# Side-chain swaps in a minibinder against a DUF1844 domain-containing protein

Target, a DUF1844 domain-containing protein from unclassified Candidatus Omnitrophota: MNYISGLAYQAMVFLGEIPNPVTNTSEKNLEQAKFAIETLILLQEKTKGNLTQKESDVLNTAAYELQMKFVEISSSRREPAGPGEPNGQKETV

Starting minibinder, 89 residues: SNSFYRLFKYLFLEQAESIVKALIKSLKAQGKTDAEIEAAVKKLAGRFKNTVDVFAAKQGGKVTDAQVKDLKKQIDDLAKKLFKILISQ

The two are predicted to dock like this:
């Protein structure tokens, strides 16, 4: 559990969602975020059937949510303000 | 719904617990006084609460003020609980 949670947390730091807790600075690094997220997805396959329900829920949620966030951040600045609703690039009066 | 916030809250509190435990154990091994350890834990909790504010600001209004206040309270409660438990060992 601690390893999975640590990896997911690190992905959030590298996505730029939270600052580095040691330096208190943003350390956005999409290549490192991608690596962490891909590792979470690999763990979903390698640990199938070997996790508690809570462990599995955390891993599956982290893999899904962080992957979606990665695509959002890396492809284009489609969301002008926040997650949850795709307001896209339609900026009208 | 706000499943990304719930993921963040879970991960953040789990990481905060781990980091606070490690800090307390490290400072005890260094021979720091209870007062010195408590001050360090309070400073760390303050840093975690600032991180919550940064995260919430990036969510574009999907994280309410009530959610921020609740998480900050849980951070303070966690730090106090861990200090009391680990200092007594």
């Amino acid at each position: 559990m601690n390893y999975i949670s640590g990896l997911a947390y690190q992905a959030m730091v590298f996505l730029g969602e939270i600052p580095n807790p040691v330096t208190n600075t943003s350390e956005k690094n999409l290549e490192q975020a991608k690596f962490a997220i891909e590792t979470l997805i690999l763990l979903q396959e390698k640990t199938k059937g070997n996790l508690t329900q809570k462990e599995s829920d955390v891993l599956n949620t982290a893999a899904y949510e962080l992957q979606m966030k990665f695509v959002e951040i890396s492809s284009s600045r489609r969301e002008p303000a926040g997650p949850g609703e795709p307001n896209g690039q339609k900026e009208t009066v | 719904s706000n499943s990304f916030y719930r993921l963040f809250k879970y991960l953040f509190l789990e990481q905060a617990e781990s980091i606070v435990k490690a800090l307390i154990k490290s400072l005890k091994a260094q021979g720091k006084t209870d007062a010195e350890i408590e001050a360090a834990v309070k400073k760390l909790a303050g840093r975690f609460k600032n991180t919550v504010d940064v995260f919430a600001a990036k969510q574009g209004g999907k994280v309410t003020d009530a959610q921020v206040k609740d998480l900050k309270k849980q951070i303070d409660d966690l730090a106090k609980k861990l200090f009391k438990i680990l200092i007594s060992q």

The site had two parts. Binder helix 1 lay against a helical face of the target that included Ser5, Tyr9, Met12, Val58 and Glu65, while binder helix 2 followed a target loop containing Glu17, Ile18, Pro19 and Pro21. All structures and binding changes here were computed, not measured in the lab.

Each step was compared with the parent sequence, meaning the best design up to that point. Swapped residues always belong to the binder.

## Step 1: Lys58 to Trp

Lys58, in helix 2, rested against target Gly16 and Glu17. The predicted consequence for complex formation was a loss. Trp kept both contacts and added target Ile18, Pro19, Ser26, Ala81 and Gly82, so the contacts alone did not explain the drop. Lys stayed.

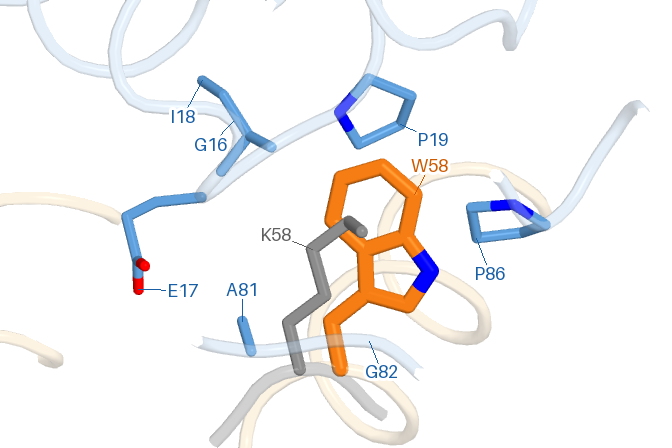
Lys58 to Trp beside target Gly16 through Pro19, with the old side chain gray, the new one orange and target residues blue. In every panel, a dashed line is a polar contact in that particular model; only those that persist from model to model count as bonds in the text.

## Step 2: Phe4 to Tyr

Phe4, in helix 1, sat against target Met12, Glu65 and Lys69. The swap appeared highly beneficial to predicted binding and entered the parent sequence. Tyr held the same neighbors and added a hydrogen bond to target Glu17. Its hydroxyl probably tied the target's loop to a ring already seated on the helical face, although several contacts elsewhere also shifted.

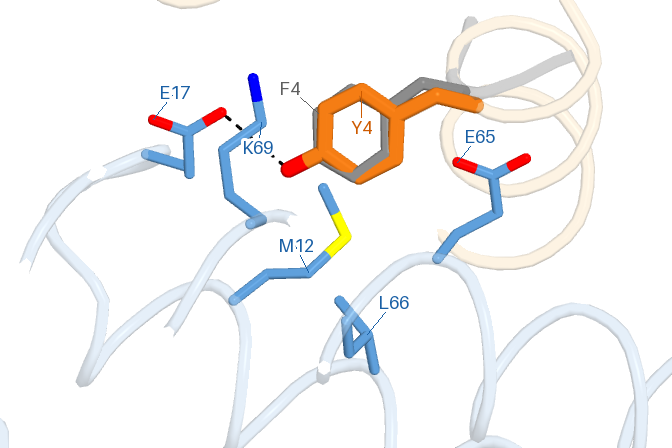
Phe4 to Tyr among target Met12, Glu17, Glu65 and Lys69.

## Step 3: Tyr10 to Leu

Tyr10, in helix 1, touched target Lys54 and Val58. The computed binding outlook was likely neutral, and Tyr was retained. Leu reached only Val58, suggesting that the Lys54 contact contributed little.

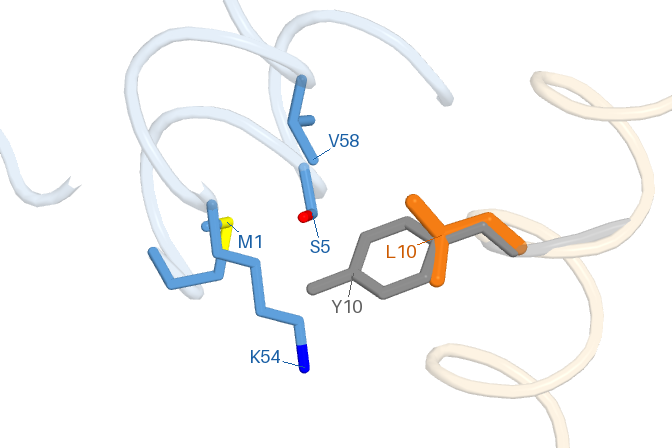
Tyr10 to Leu near target Lys54 and Val58.

## Step 4: Leu11 to Phe

Leu11, in helix 1, nestled against target Ser5, Ala8 and Tyr9. If tested, this variant would be expected to fall far behind the parent sequence. Phe traded Tyr9 for target Val58 and Ala62, while binder Tyr4 and Phe55 both lost target Met12. The bulkier ring may have disturbed how the helices fitted together, and Leu stayed.

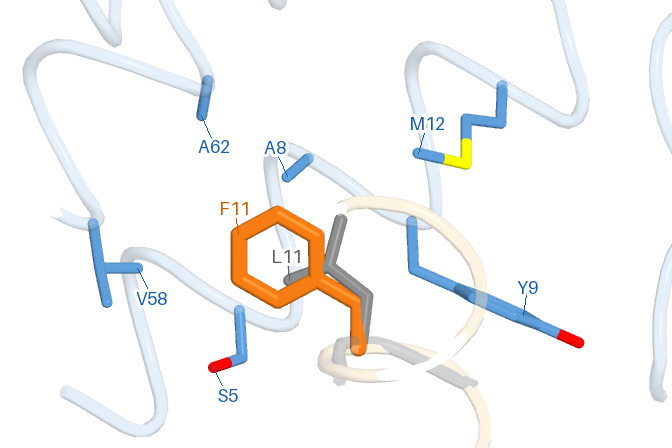
Leu11 to Phe among target Ser5, Ala8, Tyr9, Val58 and Ala62.

## Step 5: Tyr4 to Gln

Tyr4 combined packing against target Met12, Glu65 and Lys69 with its bond to Glu17. The modelled result was a large loss in complex formation, so the swap was dropped. The variant could not be placed reliably on the target, leaving no contacts to interpret. Plausibly, a flexible amide could not replace the ring's broad surface.

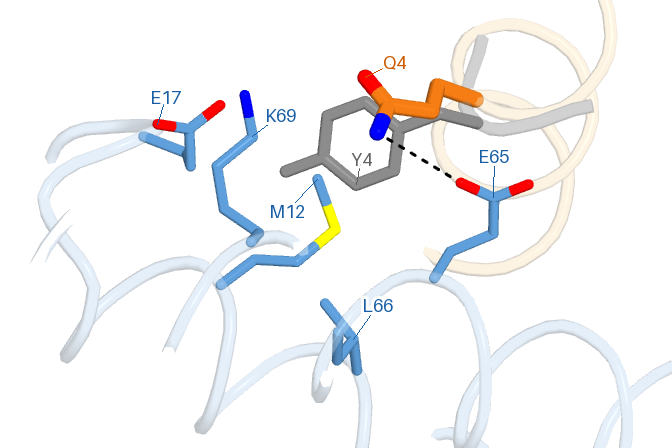
Tyr4 to Gln with target Met12, Glu17, Glu65 and Lys69.

## Step 6: Thr51 to Phe

Thr51, in helix 2, faced target Ile18 and Pro19. In the prediction, Phe appeared detrimental to binding and was not kept. It left Ile18 and lay against target Pro19, Pro21 and Asn24, while binder Phe55 lost target Met12. The loop may have passed too close to accommodate a ring comfortably.

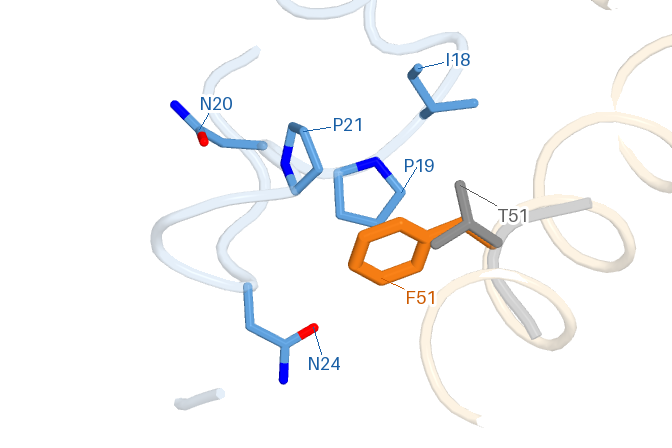
Thr51 to Phe alongside target Ile18, Pro19, Pro21 and Asn24.

## Step 7: Phe12 to Ala and Thr51 to Ala

Phe12, in helix 1, leaned on target Tyr9, and Thr51 on target Ile18 and Pro19. The predicted binding outlook was positive, and both swaps joined the parent sequence.

Ala12 only grazed Tyr9, whereas Ala51 kept both loop contacts. Binder Phe48 now met target Tyr9 and Pro21, although binder Glu14 lost its hydrogen bond to target Ser5. Smaller side chains may have let Phe48 settle in, but neither swap could be credited alone.

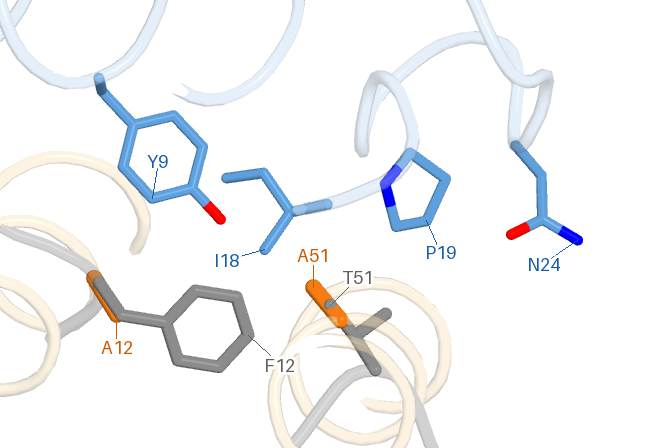
Phe12 to Ala and Thr51 to Ala with target Tyr9, Ile18 and Pro19.

## Step 8: Tyr10 to Phe

Tyr10 still lay on target Lys54 and Val58. In a test, the variant would be expected to finish level with the parent sequence, which remained unchanged. Phe kept both contacts and added target Met1. As with Leu, the hydroxyl seemed dispensable here.

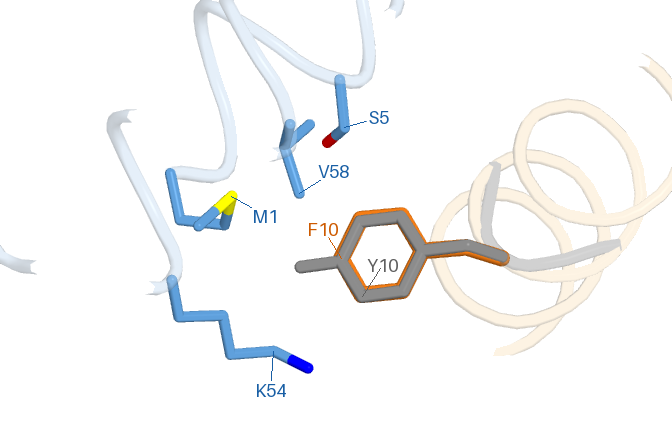
Tyr10 to Phe near target Met1, Lys54 and Val58.

## Step 9: Glu14 to Gln

Glu14, in helix 1, now only brushed target Ser5. The swap made no clear difference to computed complex formation and was set aside. Gln skimmed target Asn2 and Ser5, probably too lightly for the missing charge to matter.

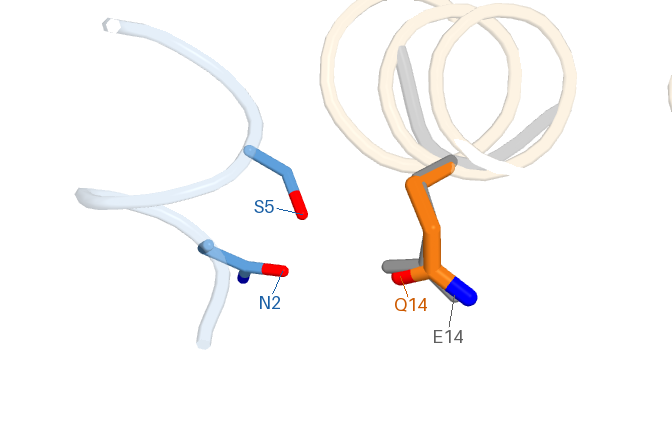
Glu14 to Gln beside target Asn2 and Ser5.

## Step 10: Tyr4 to Leu

Tyr4 spanned target Met12, Glu65 and Lys69 and bonded to Glu17. Leu appeared harmful to modelled binding, so Tyr stayed. Of those partners only Glu65 remained, and binder Phe48 lost target Tyr9. A shorter hydrophobic side chain apparently could not bridge this part of the site.

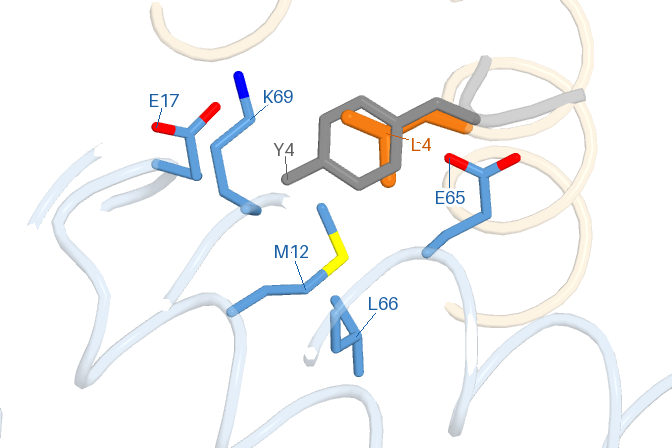
Tyr4 to Leu among target Met12, Glu17, Glu65 and Lys69.

## Step 11: Ser3 to Asp and Phe8 to Met

In helix 1, Ser3 hydrogen-bonded to target Glu65, and Phe8 covered target Tyr9, Met12 and Ile18. The computed binding outlook was likely negative, and neither swap was kept. Asp put a negative charge beside Glu65, while Met retained only Met12. Repulsion, reduced packing or both could have been responsible.

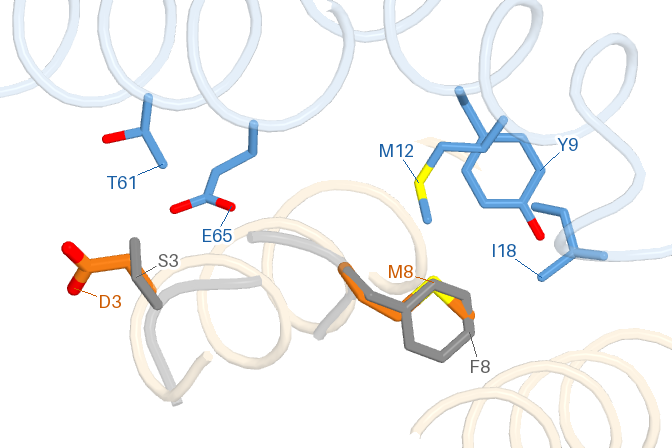
Ser3 to Asp and Phe8 to Met with target Tyr9, Met12, Ile18 and Glu65.

## Step 12: Phe8 to Val and Gln59 to Glu

Phe8 contacted target Tyr9, Met12 and Ile18, while Gln59, in helix 2, scarcely reached target Glu17. If tested, the pair would be expected to trail the parent sequence by a wide margin, and it was discarded.

Val touched only Met12. Glu59 formed a salt bridge with target Lys69 but sat near the like-charged Glu17, and binder Lys62 came close to Lys69 too. Binder Leu11 and Phe48 lost target Tyr9, and binder Tyr4 lost Met12. Poorer packing and repulsion were both plausible causes, and could not be separated.

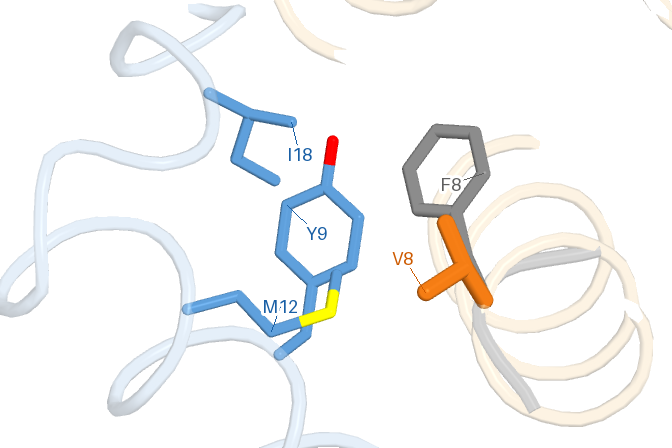
Phe8 to Val beside target Tyr9, Met12 and Ile18.

## Step 13: Tyr4 to Phe

Tyr4 held its ring against target Met12, Glu65 and Lys69 and hydrogen-bonded to Glu17. The predicted effect on complex formation was a loss, so Tyr remained. Phe touched all of these residues but lacked the bond, and binder Phe55 lost Met12. This supported the inference from step 2 that the hydroxyl mattered.

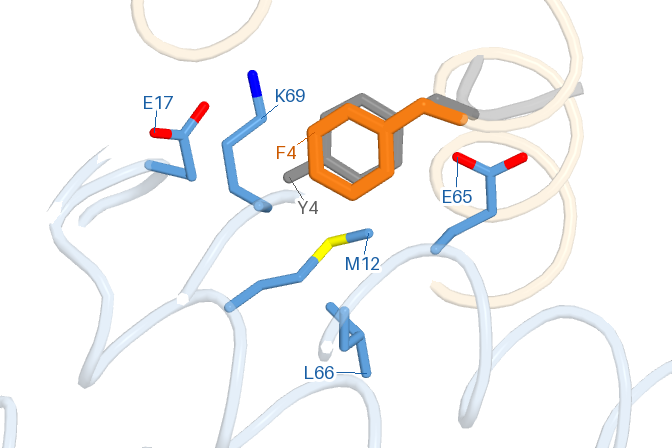
Tyr4 to Phe with target Met12, Glu17, Glu65 and Lys69.

## Step 14: Gln15 to His

Gln15, in helix 1, rested on target Tyr9. His appeared detrimental to computed binding and was not carried forward. It also rested on Tyr9, so the contacts offered no explanation.

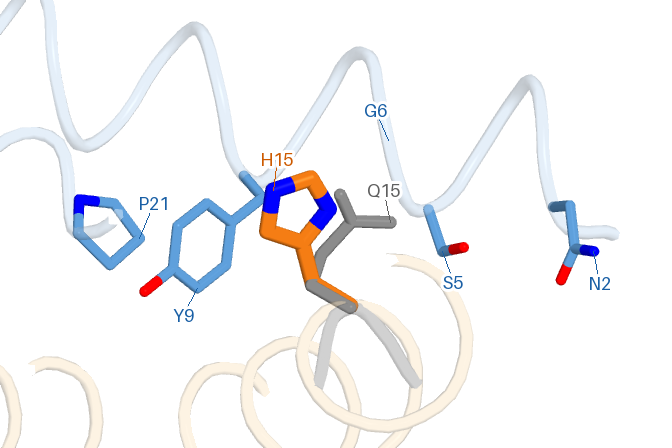
Gln15 to His near target Ser5, Gly6 and Tyr9.

## Step 15: Arg47 to Asn

Arg47, in helix 2, touched target Pro21 and Asn24 and hydrogen-bonded to the backbone of Val22. The modelled binding outlook was likely positive, and Asn entered the parent sequence. It preserved those interactions and added a bond to the Pro21 backbone, while binder Lys58 lost target Gly16. A short amide may have suited the loop's backbone better than a long, flexible, charged side chain.

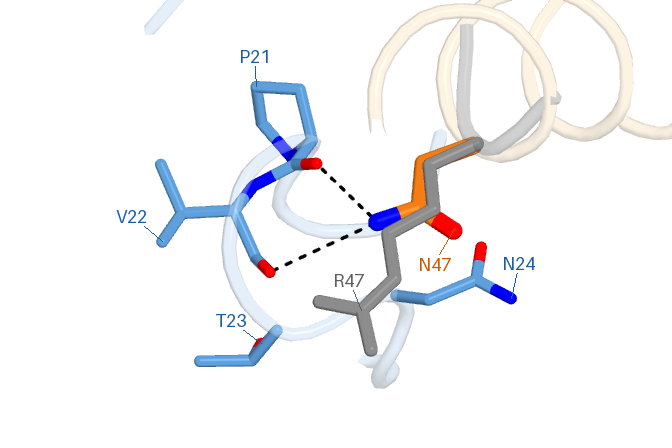
Arg47 to Asn alongside target Pro21, Val22, Thr23 and Asn24.

## Step 16: Leu7 to Thr and Leu44 to Trp

Leu7, in helix 1, fitted against target Thr61, Ala62 and Glu65, while Leu44, in helix 2, just grazed target Pro21 and Val22. The pair was predicted to come out far behind the parent sequence and was dropped. No dependable bound arrangement emerged. Thr may have removed useful hydrophobic packing, or Trp may have crowded the loop, but neither was tried alone.

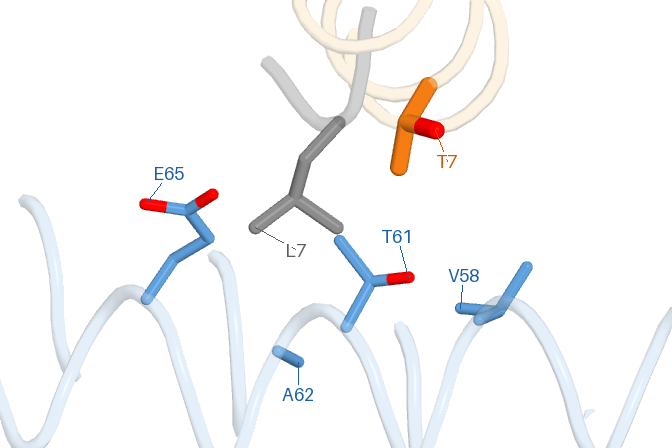
Leu7 to Thr, with the variant overlaid on the parent's pose, near target Thr61, Ala62 and Glu65.

## Step 17: Ser18 to His and Val54 to Arg

Ser18, in helix 1, lightly touched target Asn2, and Val54, in helix 2, sat on target Pro19. Predicted complex formation was about the same, so neither swap was adopted. His hydrogen-bonded to Asn2, while Arg kept Pro19 and bonded to target Ser26. Such peripheral bonds may have done little more than replace bonds to water.

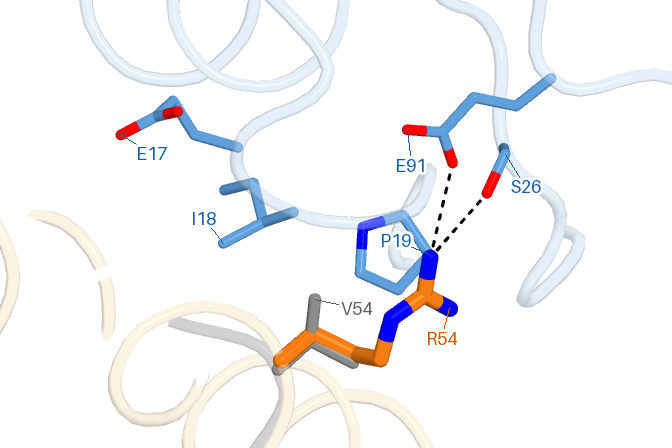
Val54 to Arg near target Ile18, Pro19 and Ser26.

## The resulting design

The best design came from step 15 and ranked far above the start in predicted binding. It carried Phe4 to Tyr, Phe12 to Ala, Arg47 to Asn and Thr51 to Ala.

Final sequence: SNSYYRLFKYLALEQAESIVKALIKSLKAQGKTDAEIEAAVKKLAGNFKNAVDVFAAKQGGKVTDAQVKDLKKQIDDLAKKLFKILISQ

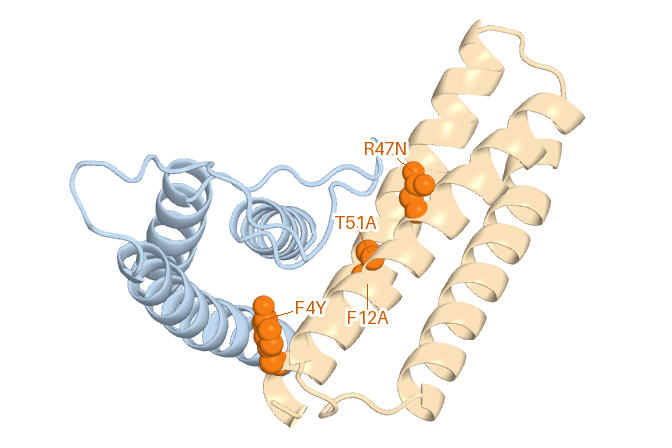
The whole final complex, with the target pale blue, the binder pale orange and side chains that differ from the start as orange spheres.

## What this target wants from a binder

On helix 1, the predictions favored Tyr at position 4, with a ring against target Met12, Glu65 and Lys69 and a hydroxyl for Glu17. Phe, Leu and Gln all fared worse. Binder Leu7, Phe8 and Leu11 supplied the neighboring hydrophobic packing, and Ser3 bonded to target Glu65, though the evidence for positions 3, 7 and 8 came only from paired swaps. Gln was preferred to His at 15.

On helix 2, the predictions favored compact residues facing the target loop: Asn47 for backbone hydrogen bonds, and Ala51 in combination with Ala12 on helix 1. In that setting, binder Phe48 covered target Tyr9 and Pro21, and binder Phe55 covered target Met12 and Ile18.

Positions 10 and 14 tolerated the swaps tried, as did 18 and 54 together. The predictions argued against bulky aromatics at 11, 51 and 58 and, less certainly, against smaller residues at 8 or acidic ones near target Glu17 and Glu65. They favored preserving the fit around target Tyr9 and Met12 over simply adding contacts.